# Reading a nanobody interface on a peptidase S9 domain

The surface this nanobody covers is a helix, a neighboring strand and their adjoining turns, with hydrophobic side chains in the middle and polar ones around the rim. It belongs to a peptidase S9 prolyl oligopeptidase catalytic domain-containing protein from asterids. A model supplies every structure here and judges each change in binding, so nothing is measured.

Target sequence: MPFIFDTVWDLVKLADYLTGRDDIDHSRIGITGESLGGMHAWFAAFVDTRYSVVVPIIGVQVWNRIAPGLTSEFDSVHTVPLIAPRPLLILNGEEDPRCPIAGLDVTISRTCKAFQDANCPDSFKVIAEAGIGHEMTGSMVKEAMNWFDKFFQP

Starting nanobody: QVQLQESGGGLVQAGGSLRLSCAASGRTSSVNEVGWFRQAPGKEREFVAAVDTSGGNTYYADSVKGRFTISRDNAKNTVFLQMNSLKPEDTAVYYCAGGNVFLPGSLRFYPSYWGKGTQVTVSS

Predicted starting complex, target first:
Amino acid sequence: MPFIFDTVWDLVKLADYLTGRDDIDHSRIGITGESLGGMHAWFAAFVDTRYSVVVPIIGVQVWNRIAPGLTSEFDSVHTVPLIAPRPLLILNGEEDPRCPIAGLDVTISRTCKAFQDANCPDSFKVIAEAGIGHEMTGSMVKEAMNWFDKFFQP
Amino acid sequence: QVQLQESGGGLVQAGGSLRLSCAASGRTSSVNEVGWFRQAPGKEREFVAAVDTSGGNTYYADSVKGRFTISRDNAKNTVFLQMNSLKPEDTAVYYCAGGNVFLPGSLRFYPSYWGKGTQVTVSS
Repeated sequence: MPFIFDTVWDLVKLADYLTGRDDIDHSRIGITGESLGGMHAWFAAFVDTRYSVVVPIIGVQVWNRIAPGLTSEFDSVHTVPLIAPRPLLILNGEEDPRCPIAGLDVTISRTCKAFQDANCPDSFKVIAEAGIGHEMTGSMVKEAMNWFDKFFQP
Repeated sequence: QVQLQESGGGLVQAGGSLRLSCAASGRTSSVNEVGWFRQAPGKEREFVAAVDTSGGNTYYADSVKGRFTISRDNAKNTVFLQMNSLKPEDTAVYYCAGGNVFLPGSLRFYPSYWGKGTQVTVSS
């Protein structure tokens, strides 16, 4: 957990840097990442609303025993819903043993409710790619790009 | 945003058939999946069937596969559930449901919109 905190802090400092630039549209700063980077994308978006469109790839999971008590406060069931109303696309392999989609039922249902309560249910999507384990595929990359294109329209 | 209205419920004898309709209105283009859930007295609401709004793929719970057929009329924003070979255990309130999060490998549907429900009663 200390290592993740340091990495997320660097992403907060990166957002500070990007929003200080005149040549960047501050409202169109998105975040994505794969595996550990997907977990960082989820957490950076949780702590920093300047990341306005969020696409974690094979990185959202439910922690159970890494840090008892502490990780229950920051687990995906609590933190992913707080990304709403910012557009969120979760990309997983359906057969991923590391980030199993079956383990995300509560996370997904709480996140659906959060986006519904914010009147933007079409801004949340989950794709579990059939036959795919813990692997980023070309299809996932294409879906991520389409998601950014959809929500970063001028 | 999206309103769903069911029709077609009623009383039918075992072995008979009913056809349920779900008319969608409002911002229907914002809904990727439309489907049906049912809730028998004293039981939890359960998934029955779904159809995606773009590709026409259909999905069924094991308990209804082969007996129920879901279909849609894109021009009228209407989804149908043809229920054949009905059994007393199919007795339930049937709800139309719509949303954007569906996991087809596990048949997990997380609807954002619900109809009011229509009663289906199958007598023995």

Numbering runs sequentially along each chain, without an antibody scheme. The nanobody binds mainly through its CDR3 loop, which lies across target I101, I108, C112, F124 and V126, while CDR1 reaches target D122. Every substitution is made in the nanobody and compared with the template, the best design so far.

## Round 1: Y110→R

Y110→R, in CDR3, is computed to be strongly unfavorable. The tyrosine lies along the target helix, hydrogen bonding to D105 and packing against I108, S109 and C112. With arginine, the model finds no reliable binding arrangement. Arginine could in principle pair with the aspartate, but its flexible, charged side chain is probably a poor replacement for a broad ring. The starting design remains the template.

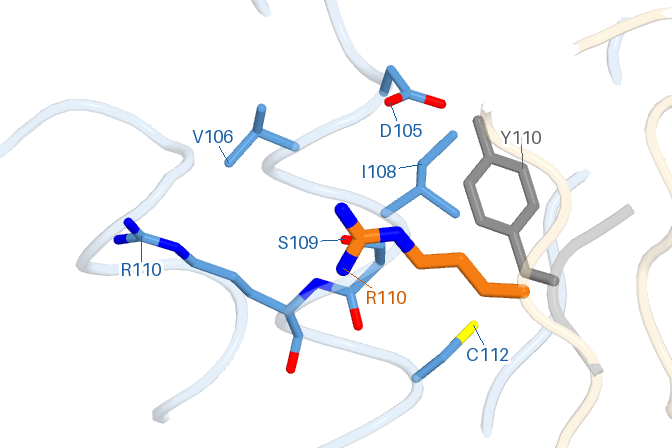
Y110→R laid onto the earlier pose near target D105, I108, S109 and C112, with the old side chain gray, the new one orange and target residues blue. In every panel, a dashed line is a polar contact in that particular model; the text counts only contacts that most of the models share.

## Round 2: N100→V

With N100→V in CDR3, the modelled interaction gets much weaker. The asparagine only grazes target D122, F124 and K125, yet the valine variant cannot be placed with confidence. Such light contacts do not explain the loss. Perhaps the polar amide or the loop shape it permits matters, so N100 stays.

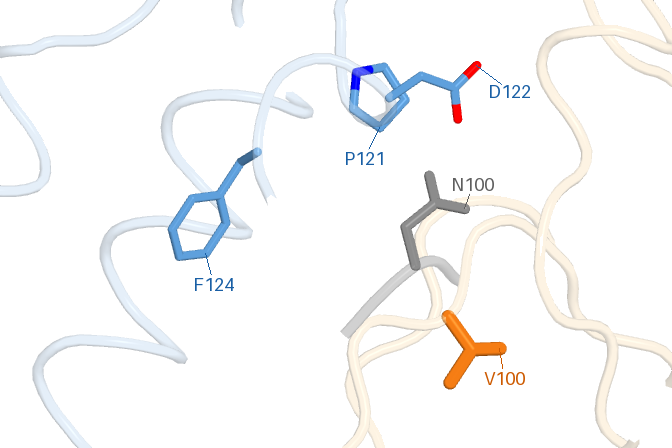
N100→V beside target P121, D122 and F124.

## Round 3: V101→Y

The CDR3 substitution V101→Y is computed to be very unfavorable. Valine nestles against target C112, F124 and V126, where helix meets strand, whereas tyrosine yields no dependable complex. The likely problem is size, since a long, rigid ring needs far more room. The template is unchanged.

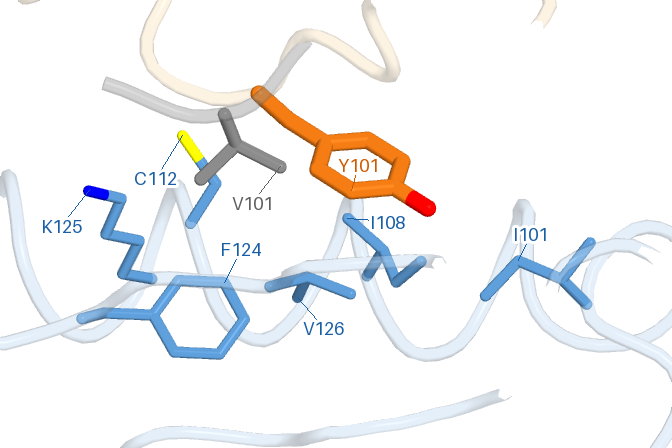
V101→Y among target I108, C112, F124 and V126.

## Round 4: L103→T and Y110→S

Together, L103→T and Y110→S in CDR3 make the modelled interaction far weaker. The leucine covers target I101 and V126, and the tyrosine covers the helix from D105 to C112. With small polar residues in their place, the binding mode becomes uncertain. Lost hydrophobic surface is a plausible cause, but the damage cannot be divided between the substitutions. Both are discarded.

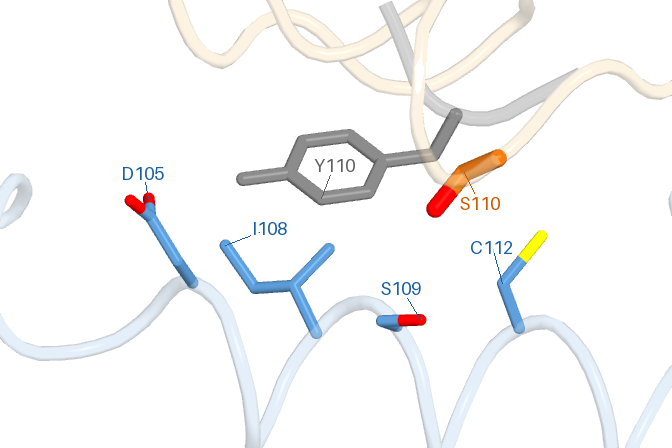
Y110→S beside target D105, I108, S109 and C112.

## Round 5: N32→S

N32→S, in CDR1, is computed to be favorable. Asparagine only brushes target K125, while serine forms a hydrogen bond with it. The shorter side chain may simply put its oxygen at a better distance from the lysine. CDR3 also gains packing, with N100 against target K125 and L103 against target I108. This variant becomes the template.

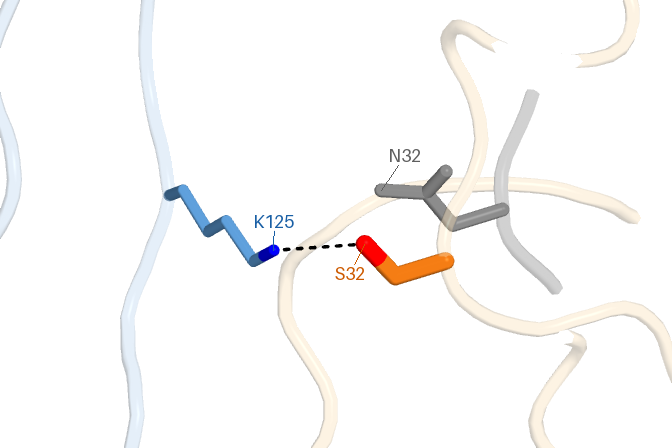
N32→S next to target K125.

## Round 6: P104→N and S106→V

The modelled interaction weakens sharply with the CDR3 pair P104→N and S106→V. Both original residues lie at the fringe of the interface, the proline near target E94 and A128 and the serine near target E94. The variant has no trustworthy pose, which those faint contacts cannot account for. One possibility is a distorted turn, since these positions flank nanobody G105, whose backbone hydrogen bonds to target E94. Neither substitution is kept.

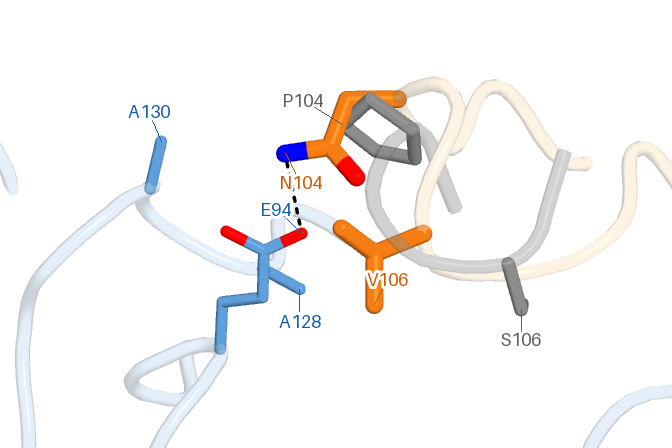
P104→N and S106→V near target E94, A128 and A130.

## Round 7: S112→R

S112→R, late in CDR3, comes out as strongly unfavorable in the computation. The serine rests against target P121 and hydrogen bonds through its backbone to target Q116. With arginine, the model settles on no convincing complex. Any residue could offer that backbone bond in principle, so the long, charged side chain is the suspect. Serine stays.

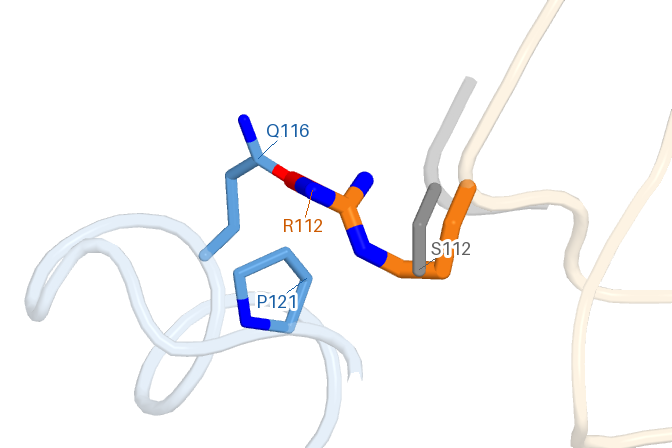
S112→R beside target Q116 and P121.

## Round 8: V101→I

With V101→I in CDR3, the modelled interaction gets weaker. Isoleucine keeps target F124 and V126 and reaches I108 and K125, but leaves C112. Nanobody Y110 gains packing on target D105, while S32 loses its hydrogen bond to target K125 and L103 loses contact with target I108. Even one extra carbon seems to displace the neighbors, so touching more residues need not mean a better fit. The template keeps valine.

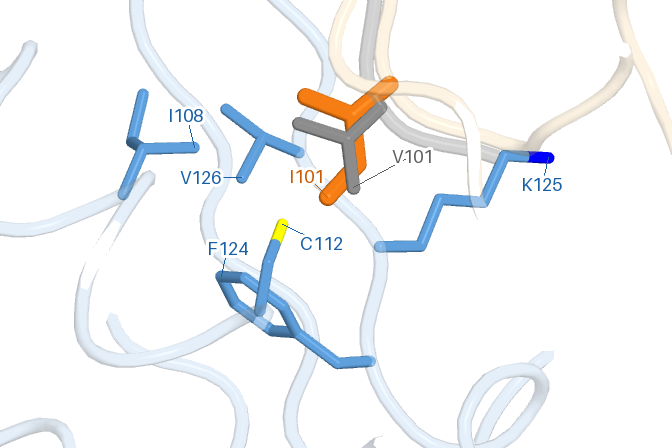
V101→I among target I108, C112, F124, K125 and V126.

## Round 9: V101→Y

V101→Y, now made on the template carrying S32, is again computed to be very unfavorable. Valine's packing against target C112, F124 and V126 gives way to a complex the model cannot resolve. The CDR1 change apparently creates no room for a ring here, and the template stands.

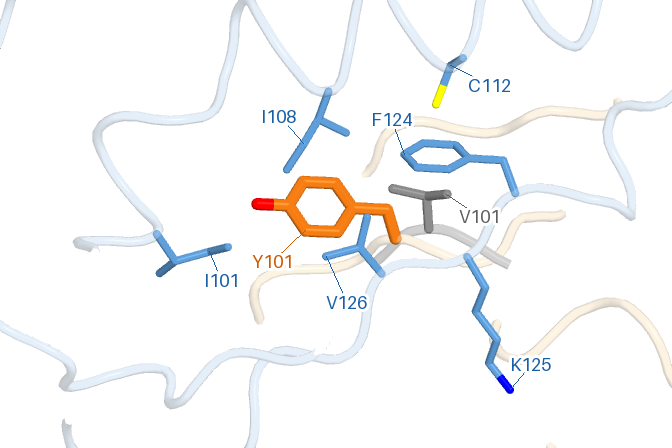
V101→Y surrounded by target I101, I108, C112, F124 and V126.

## Round 10: L103→I and Y110→H

The CDR3 combination of L103→I and Y110→H is computed to be unfavorable. Isoleucine still touches target I101 but, unlike leucine, misses I108. Histidine packs against target D105, I108 and S109, without tyrosine's hydrogen bond to D105 or its contact with C112.

Nanobody N100 gains a backbone hydrogen bond with target V126, while S32 loses its bond to target K125. Both new side chains seem to cover the helix less fully, though their separate effects are unknown. Neither is carried forward.

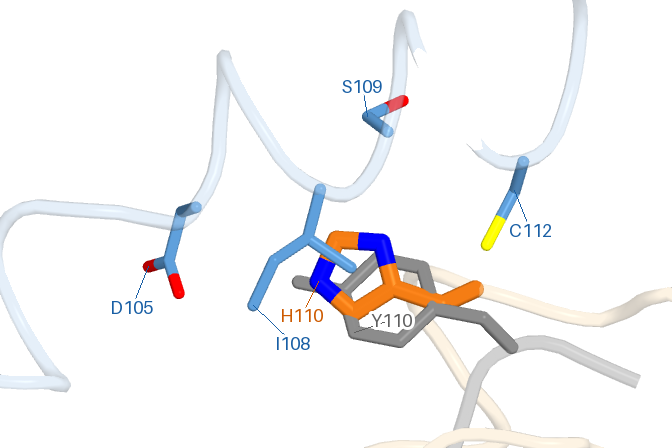
Y110→H against target D105, I108, S109 and C112.

## Round 11: L103→V

On its own, L103→V in CDR3 makes the modelled interaction weaker. Leucine spans target I101 and I108, whereas valine reaches only I101. The backbone bond between nanobody N100 and target V126 appears again, without making up the difference. This suggests that the position needs leucine's reach as well as its hydrophobicity, and L103 is retained.

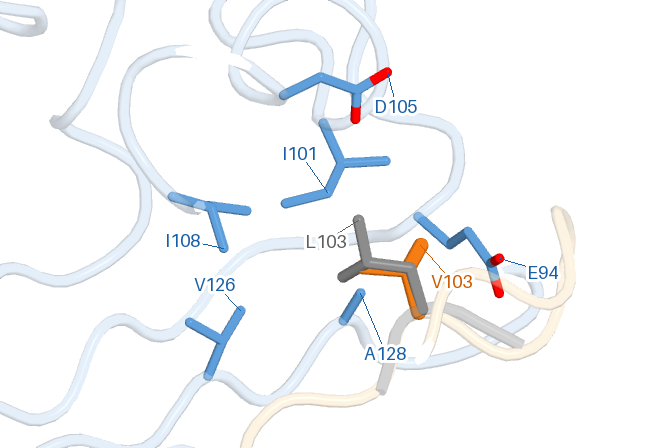
L103→V near target I101, D105, I108 and V126.

## Round 12: S30→W and Y110→W

The modelled interaction gets stronger with S30→W in CDR1 and Y110→W in CDR3. In the template, S30 touches and hydrogen bonds to target D122. Tryptophan gives up the bond but keeps the packing, and extends to target K150 and F151. Nanobody W110 lies across target D105, I108, S109 and C112, with a hydrogen bond to S109 replacing tyrosine's bond to D105. Nanobody N100 also gains the backbone bond with target V126.

Tryptophan's broad ring system can bury hydrophobic surface while still donating a hydrogen bond, which plausibly suits these mixed patches. Neither substitution is tested alone, so the credit belongs to the pair. Both enter the template.

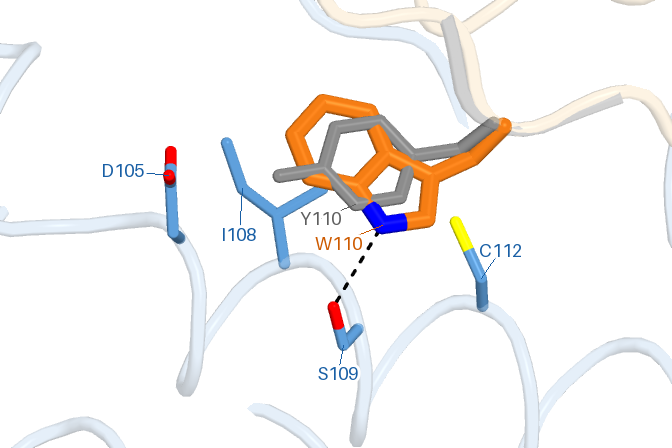
Y110→W along target D105, I108, S109 and C112.

## Round 13: L103→F and R108→I

L103→F with R108→I, both in CDR3, is computed to be highly unfavorable. In the template, the leucine packs against target I101 and I108, and the arginine forms a salt bridge with target D105. No credible pose emerges for the variant. Isoleucine cannot supply that charge pairing, and phenylalanine may crowd the leucine's site, so either or both could be responsible. The template is unchanged.

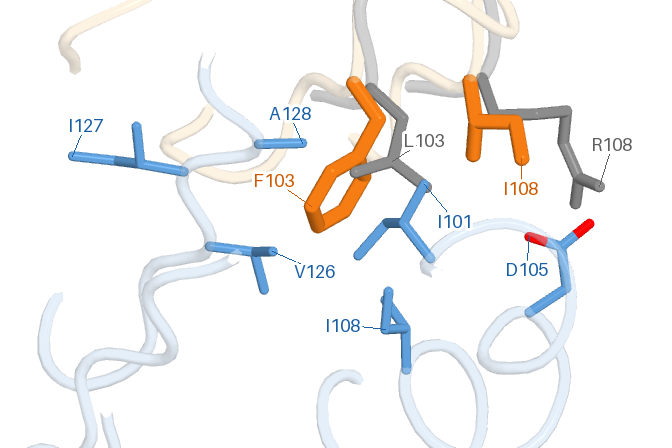
L103→F and R108→I laid onto the earlier pose, near target I101, D105, I108 and V126.

## Round 14: V101→R

After V101→R in CDR3, the modelled interaction is far weaker. Valine fits against target C112, F124 and V126, but the arginine variant cannot be docked reliably. Burying a charge among nonpolar residues is generally costly. Taken with tyrosine and isoleucine, the result also points to a site with little spare room. Valine stays.

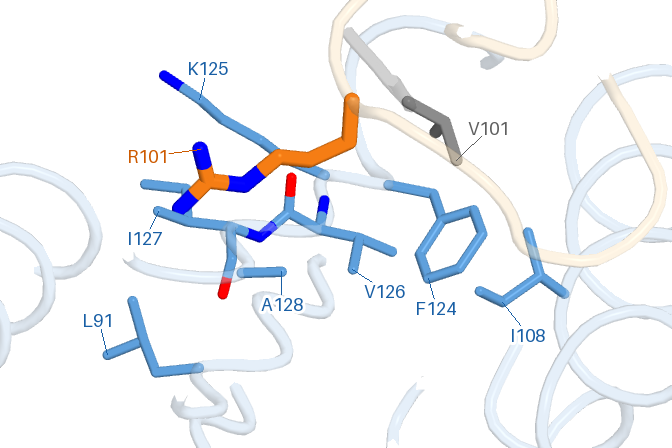
V101→R laid onto the earlier pose, among target I108, F124, K125 and V126.

## Round 15: S112→M and Y113→I

S112→M and Y113→I, at the end of CDR3, are together computed to be about neutral. Serine in this template touches only target P121. Methionine adds target C112 and F124, plus a backbone hydrogen bond to Q116. Isoleucine, however, makes no lasting contact, giving up tyrosine's packing and hydrogen bond with target D122.

Nanobody W30 shifts from target K150 and F151 to P121, and N100 trades its bond with target V126 for one to the backbone of F124. Gains and losses may roughly cancel. The template is retained.

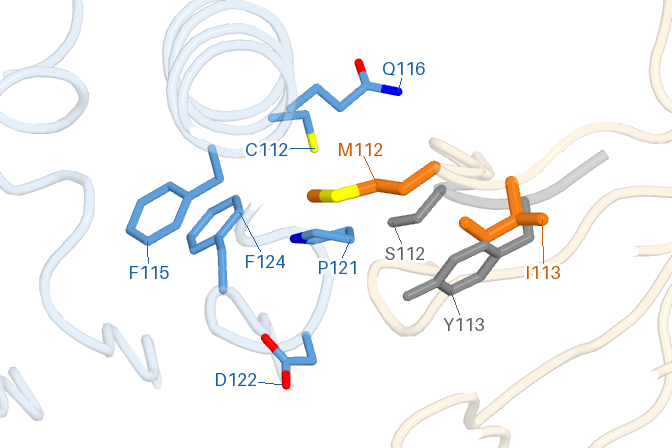
S112→M and Y113→I near target C112, Q116, P121, D122 and F124.

## The resulting design

The best design is the round 12 template, carrying S30→W, N32→S and Y110→W. Its modelled interaction is much stronger than that of the starting nanobody, and its interface is predicted with confidence.

Final nanobody: QVQLQESGGGLVQAGGSLRLSCAASGRTSWVSEVGWFRQAPGKEREFVAAVDTSGGNTYYADSVKGRFTISRDNAKNTVFLQMNSLKPEDTAVYYCAGGNVFLPGSLRFWPSYWGKGTQVTVSS

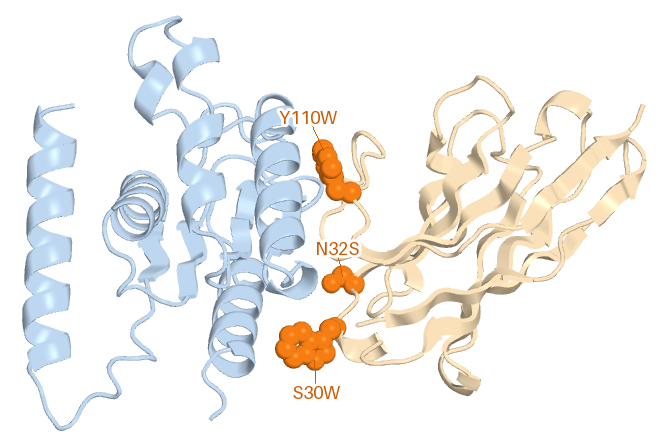
The whole final complex, with the target pale blue, the nanobody pale orange and the side chains that differ from the start as orange spheres.

## What this target wants

At the center, the predictions favor closely fitted aliphatic side chains: nanobody V101 against target C112, F124 and V126, and nanobody L103 bridging target I101 and I108. They also favor a large aromatic at nanobody 110 along the helix, with tryptophans at 110 and 30 supported as a pair.

Around the rim, the preferred model uses polar partners. Nanobody S32 bonds to target K125, nanobody N100 and Y113 to target D122, nanobody R108 to target D105, and the nanobody G105 backbone to target E94.

The predictions argue against enlarging nanobody V101, shortening L103, replacing N100 with valine, or putting arginine at 110 or 112. They also advise caution around P104 and S106, where changing both lightly contacting residues is computed to be very costly.